Researcher: This site mixes exposed aromatic rings with polar side chains and an acidic group, so a binder has to cover greasy surface without stranding hydrogen-bonding partners. The target is a PBS lyase HEAT domain protein repeat-containing protein from Virgisporangium ochraceum.

Target sequence: MQQAIATTLGHLADPRAVGLLGRWRTHPQVQVRWSVCLALTPLAADDADALRHLVELTRDPHPPVRDWAYFGLYQTGQDTAQVRHALIAPDR

Starting minibinder, 86 residues: SKALLNLAKSSAKDLIKIYREKIKYKKERGASESELESDRDFFIENLISFLLQMIIMILETGDDDAKDHAKELLEFAKPAVKEVKN

In silico complex, binder last:
Amino acid sequence: MQQAIATTLGHLADPRAVGLLGRWRTHPQVQVRWSVCLALTPLAADDADALRHLVELTRDPHPPVRDWAYFGLYQTGQDTAQVRHALIAPDR
Amino acid sequence: SKALLNLAKSSAKDLIKIYREKIKYKKERGASESELESDRDFFIENLISFLLQMIIMILETGDDDAKDHAKELLEFAKPAVKEVKN
């Protein structure tokens, strides 16, 4: 059910959800982490914690989650040092 | 259960719109047909999982009209998933 909750929170785009979404960023289920990624995207333009969580998802162990996180950063238009650092990971 | 039905429909429409934008973005960046097919399959799996979870949540409300709302969501889900497939 956590996937459905995260998806609907993203649709509602309520900034009060950022803390919960951040706690689920490391959820064991890929479907939940994917939904967290999508839910954080509309919040990341105006919420620094949401942006940080989304940047961290670009390093998720599962390739589809990373791919969606990169697209989310693209959609938000965020071009911060934090975002650039994540995209140019020096320890790869 | 009506509010959950409406939320599920609205959320699914948003997901499909975002999926289409991502596919357009990836095509512009030269993604292979194999990569696009993999993205489609991953998205469809997650869309189906989301819709099924919403149906279960509707039924768990115990409302007198929960079964009707769950059936309505299922009838919405069938063409929505088919459209994403092709």

Modeller: However plausible they seem, all structures and binding effects here are computed, not measured. The binder's first helix runs past target H11, W68 and F71, and its second lies against target M1, Q3 and W34.

Researcher: Does the N46Q/Q53Y candidate match, exceed or fall short of the starting binding?

Modeller: It is predicted to roughly match it. In the second helix, Q46 keeps the backbone hydrogen bond to target Q3 and the contact with W34. Y53 gives up hydrogen bonds to target M1, Q3 and A4 and simply rests on M1. New hydrogen bonds elsewhere may compensate. The start remains the running best.

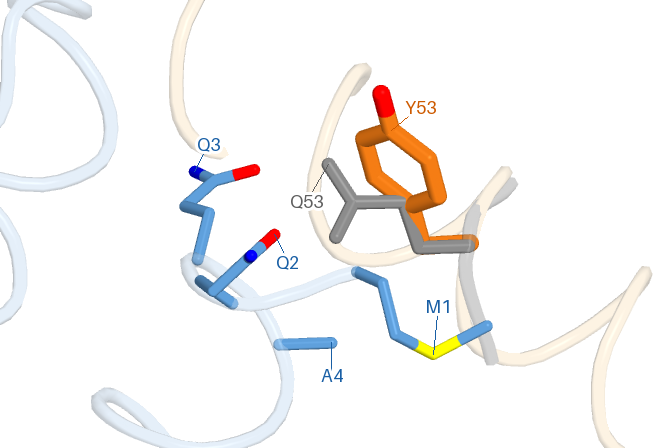
Q53Y near target M1, Q3 and A4, with the old side chain gray, the new one orange and target residues blue. Dashes in these pictures mark polar contacts in a single prediction; only those that persist from model to model count as bonds in the text.

Researcher: Does L15F/N46F hold the target as well as before?

Modeller: No, its predicted hold is far weaker. F15, in the first helix, adds target L38, while F46 spreads across Q3, T7, W34, S35 and L38. Yet binder F42 loses target W68. Two new rings may crowd this region, though their effects aren't separated.

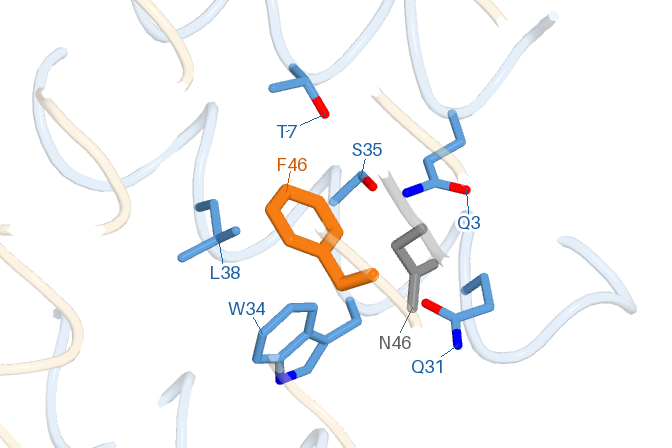
N46F among target Q3, T7, W34, S35 and L38.

Researcher: Is K22F favourable for binding?

Modeller: Yes, it is predicted to be favourable and becomes the running best. K22, in the first helix, lies against target D67, W68 and F71, forming a salt bridge with D67. Phenylalanine touches the same residues without that bridge. Covering the aromatic patch is probably worth more than an exposed charge pair.

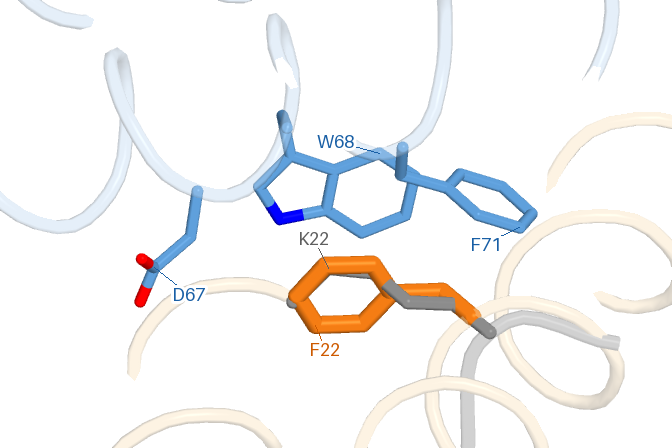
K22F beside target D67, W68 and F71.

Researcher: Would L15F/M54T tighten or loosen the grip?

Modeller: Loosen it, in the model. F15 again reaches target L38 as well as T7. In the second helix, M54 rests on target T8, whereas the shorter threonine only grazes A4, and binder F50 loses T8 too. Thinner packing there could contribute, but so could F15.

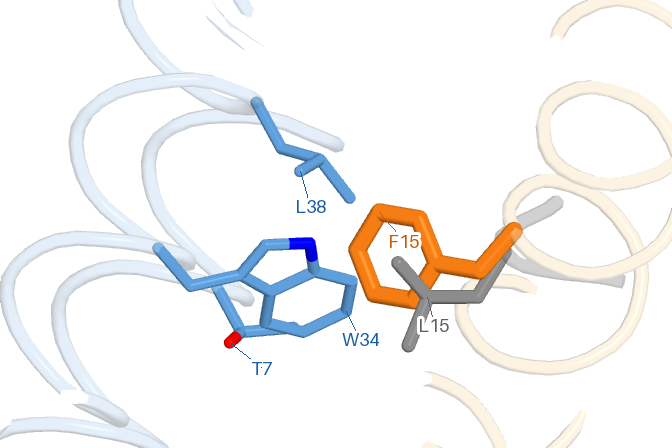
L15F near target T7, W34 and L38.

Researcher: Does F22W retain less affinity than the running best?

Modeller: Yes, less is predicted. Tryptophan meets the same target D67, W68 and F71, while binder S10 loses a hydrogen bond to target H11. The larger ring may fit less comfortably, but the local contacts don't show why.

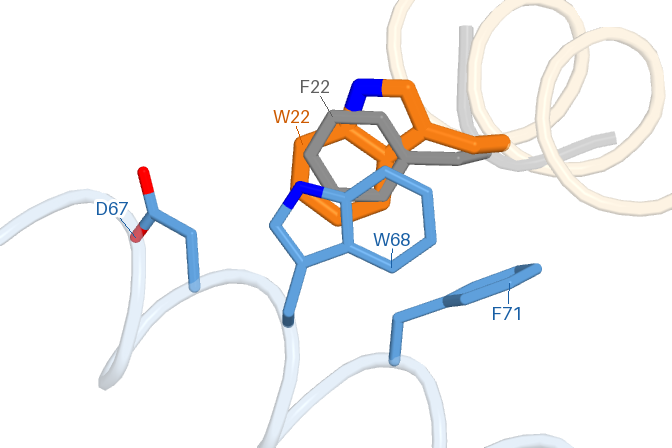
F22W against target D67, W68 and F71.

Researcher: Would F50H/Q53L make the binder better?

Modeller: Probably not; predicted binding looks unchanged, so F22 remains the only mutation kept. In the second helix, H50 keeps target A4 and T7 but loses T8. L53 replaces hydrogen bonds with nonpolar contact against target M1, Q3 and A4. This end seems tolerant, unless the two effects cancel.

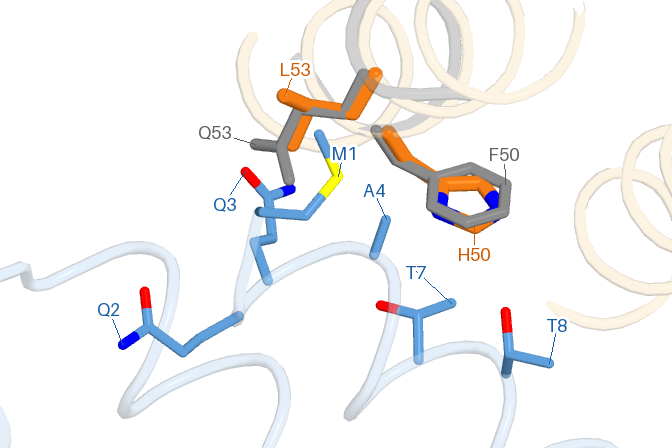
F50H and Q53L near target M1, Q3, A4, T7 and T8.

Researcher: Where does D14S/F22K stand against the running best?

Modeller: It falls short in the prediction. Binder position 14 only brushes target H11 with either side chain. K22 restores the salt bridge to target D67 but removes the ring. That agrees with the earlier preference for phenylalanine, although D14S may contribute.

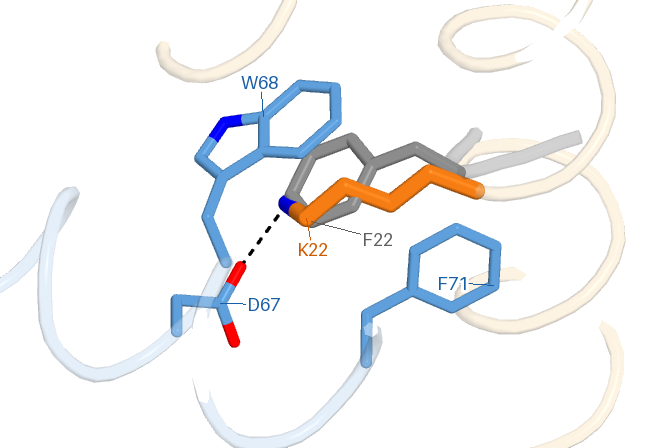
F22K beside target D67, W68 and F71.

Researcher: Does F43Y still hold on as well?

Modeller: No, it is expected to hold less well. Both rings, on the second helix, lie against target W34. The added hydroxyl gains no hydrogen bond to the target, so it may bring an unpaid cost of shedding water.

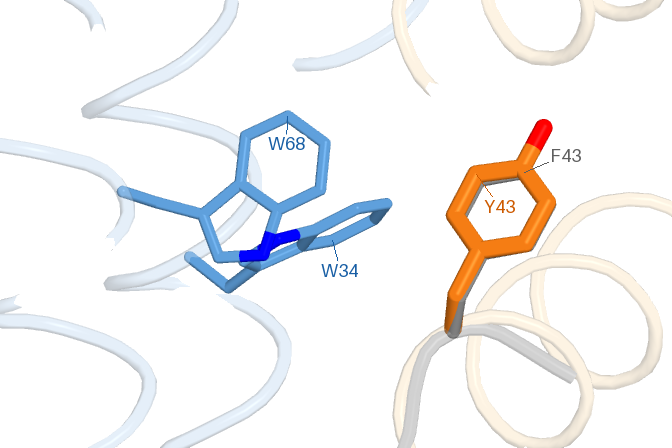
F43Y near target W34 and W68.

Researcher: Could you say whether Y25F/N46R is favourable?

Modeller: It is unfavourable for predicted binding. F25, on the first helix, keeps tyrosine's contacts with target F71 and Y74. R46 reaches target Q31 and adds a hydrogen bond to Q3, but binder S49 and Q53 both lose theirs to Q3. Arginine may disrupt that network, though Y25F is not ruled out.

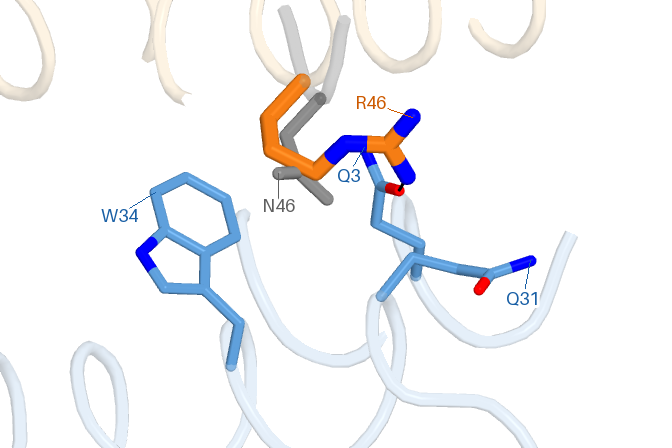
N46R near target Q3, Q31 and W34.

Researcher: Would F22M/N46Y tighten the grip or loosen it?

Modeller: The modelled grip loosens greatly. M22 keeps target W68 and F71 but leaves D67. Y46 makes broader contact than asparagine, including hydrogen bonds to target T7 and S35. This pair alone cannot show which mutation does the damage.

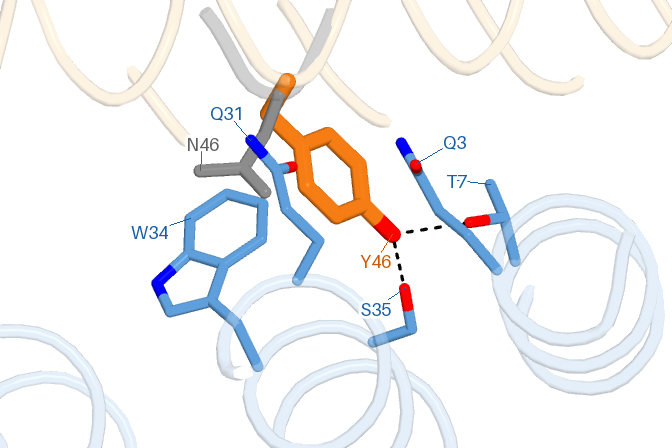
N46Y among target Q3, T7, Q31, W34 and S35.

Researcher: Does N46Y by itself retain less affinity?

Modeller: Yes, far less is predicted, so tyrosine suffices for a large loss. It again hydrogen-bonds to target T7 and S35 and keeps W34. I infer that the space suits an amide better than a bulky ring, which also fits the candidates with glutamine and phenylalanine here. More contacts need not mean a better fit.

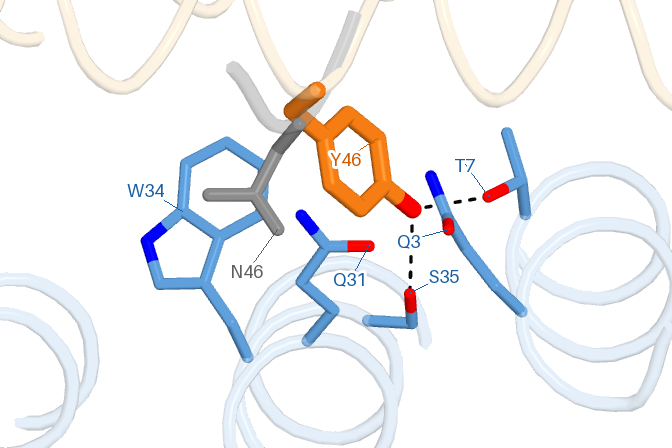
N46Y on its own, near target Q3, T7, W34 and S35.

Researcher: Would F43H improve the binder?

Modeller: Probably not; its predicted binding is worse. Histidine keeps target W34 and adds W68, but it is smaller and more polar. As with tyrosine, polarity seems unwelcome beside these tryptophans. Both mutations also cost the bond between binder S10 and target H11.

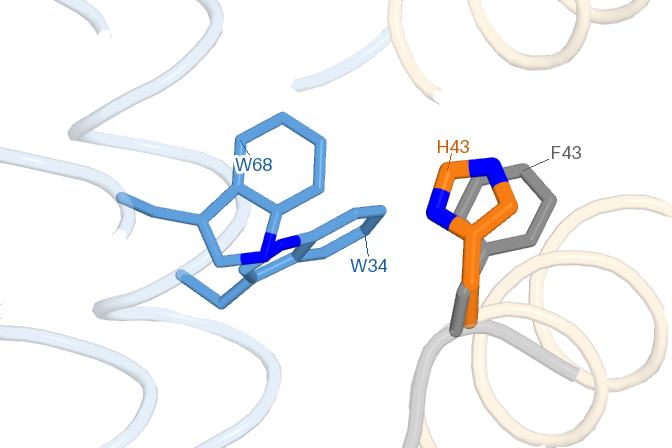
F43H beside target W34 and W68.

Researcher: Does I18V/F43L keep, exceed or fall short of the running best's binding?

Modeller: It is computed to fall short. V18, in the first helix, still touches target W68, and L43 still touches W34, while binder L15 shifts from target T7 to W34. Leucine may cover tryptophan less well than a flat ring does, but the mutations aren't separated.

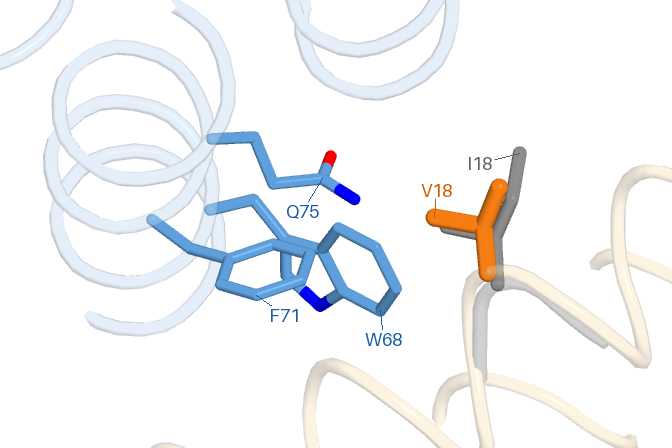
I18V near target W68, F71 and Q75.

Researcher: Does S10A/I18S hold the target as well as before?

Modeller: Yes, even better in the prediction, and both mutations join the running best. A10 exchanges a hydrogen bond to target H11 for simple contact, and S18 still touches W68. Binder D14 now rests on H11 and L15 gains W34, though E21 loses its bond to Q75. Smaller side chains may let the first helix settle better, but neither earns the credit alone.

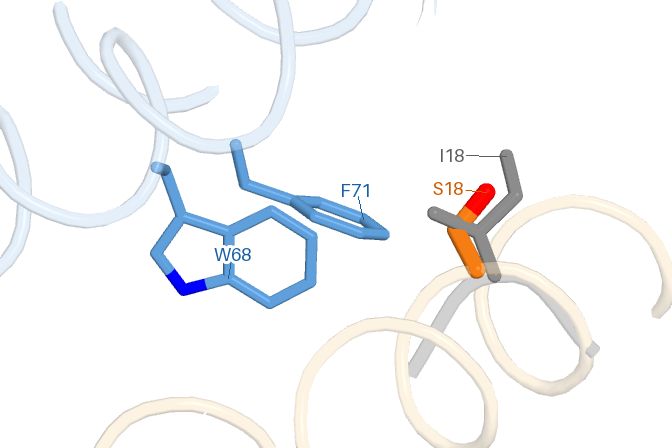
I18S near target W68 and F71.

Researcher: Is K2P/I16K a favourable change?

Modeller: Yes, predicted binding improves, and it becomes the running best. Neither position 2, in the opening loop, nor 16, in the first helix, touches the target steadily before or after. Contacts don't explain the gain; an effect on the binder's own fold is possible.

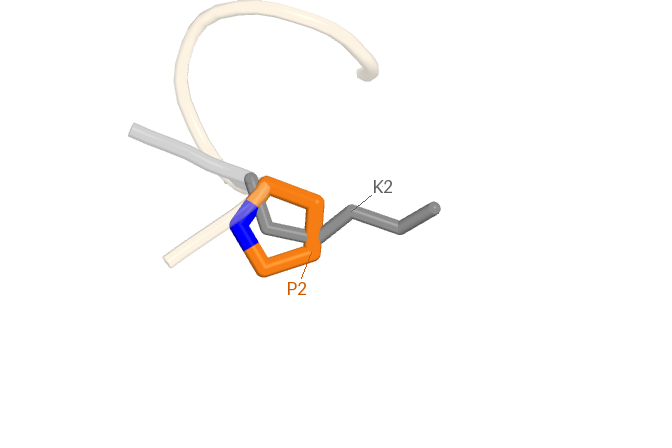
K2P, with no target residue close enough to draw.

Researcher: Would S1K/S11T tighten or loosen the grip?

Modeller: It is expected to loosen it. Position 1 has no lasting target contact either way. S11 only skims target T7, T8 and H11, whereas threonine presses on T7 and H11, and binder L15 loses W34. The extra methyl may nudge the first helix, though K1 could matter too.

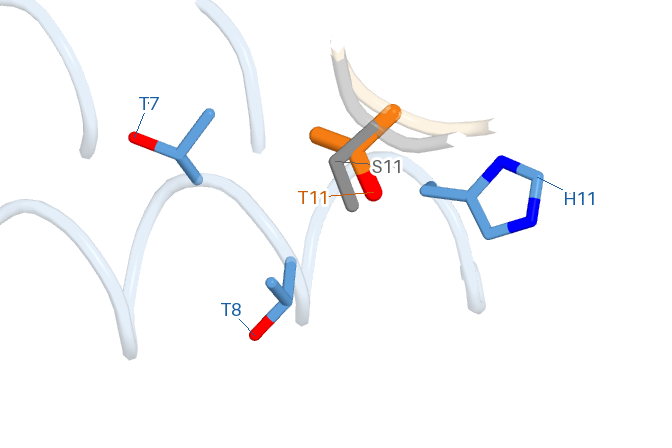
S11T near target T7, T8 and H11.

Researcher: Does F22W/E35K retain less affinity than the running best?

Modeller: Yes, it is predicted to retain less. K35, on the second helix, turns a like-charge approach to target D67 into a salt bridge. W22 keeps target W68 and F71 but loses D67. Tryptophan was already unfavourable alone, so it may mask any benefit from lysine.

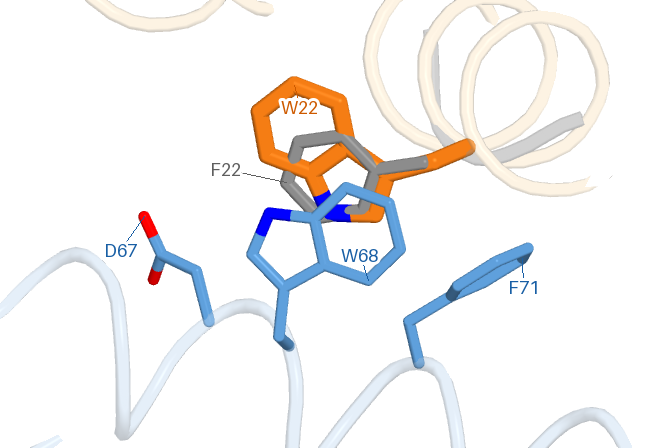
F22W near target D67, W68 and F71.

Researcher: Which design is best overall?

Modeller: The one carrying K2P/S10A/I16K/I18S/K22F. Its predicted binding is far better than the start's, and its modelled interface is confident.

Final sequence: SPALLNLAKASAKDLKKSYREFIKYKKERGASESELESDRDFFIENLISFLLQMIIMILETGDDDAKDHAKELLEFAKPAVKEVKN

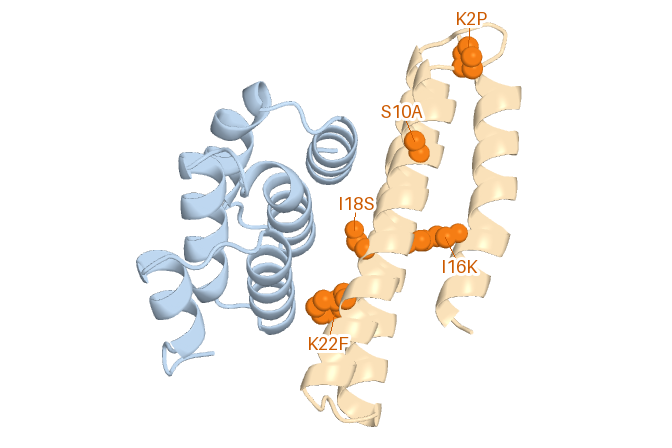
The final complex, with the target pale blue, the binder pale orange and side chains that differ from the start as orange spheres.

Researcher: What does this target want from a binder?

Modeller: The predictions favor phenylalanine at binder position 22, over target W68 and F71, and at 43, against W34. They favor a modest amide at 46, whose backbone bonds to target Q3. Small residues at 10 and 18 do well together, as do P2 and K16 away from the interface.

The modelled interface also rests on binder L7, L15, F50 and M54 around target T7 and T8, F42 on W34, Y25 on F71 and Y74, and K26 paired with D67, though none is tested alone. Position 53 appears more forgiving.

The predictions argue against rings at 46, lysine or tryptophan at 22 and polar rings at 43. Less certainly, they discourage phenylalanine at 15, threonine at 11 or 54 and arginine at 46. Here, well-fitted nonpolar surface appears to count for more than an extra hydrogen bond or salt bridge.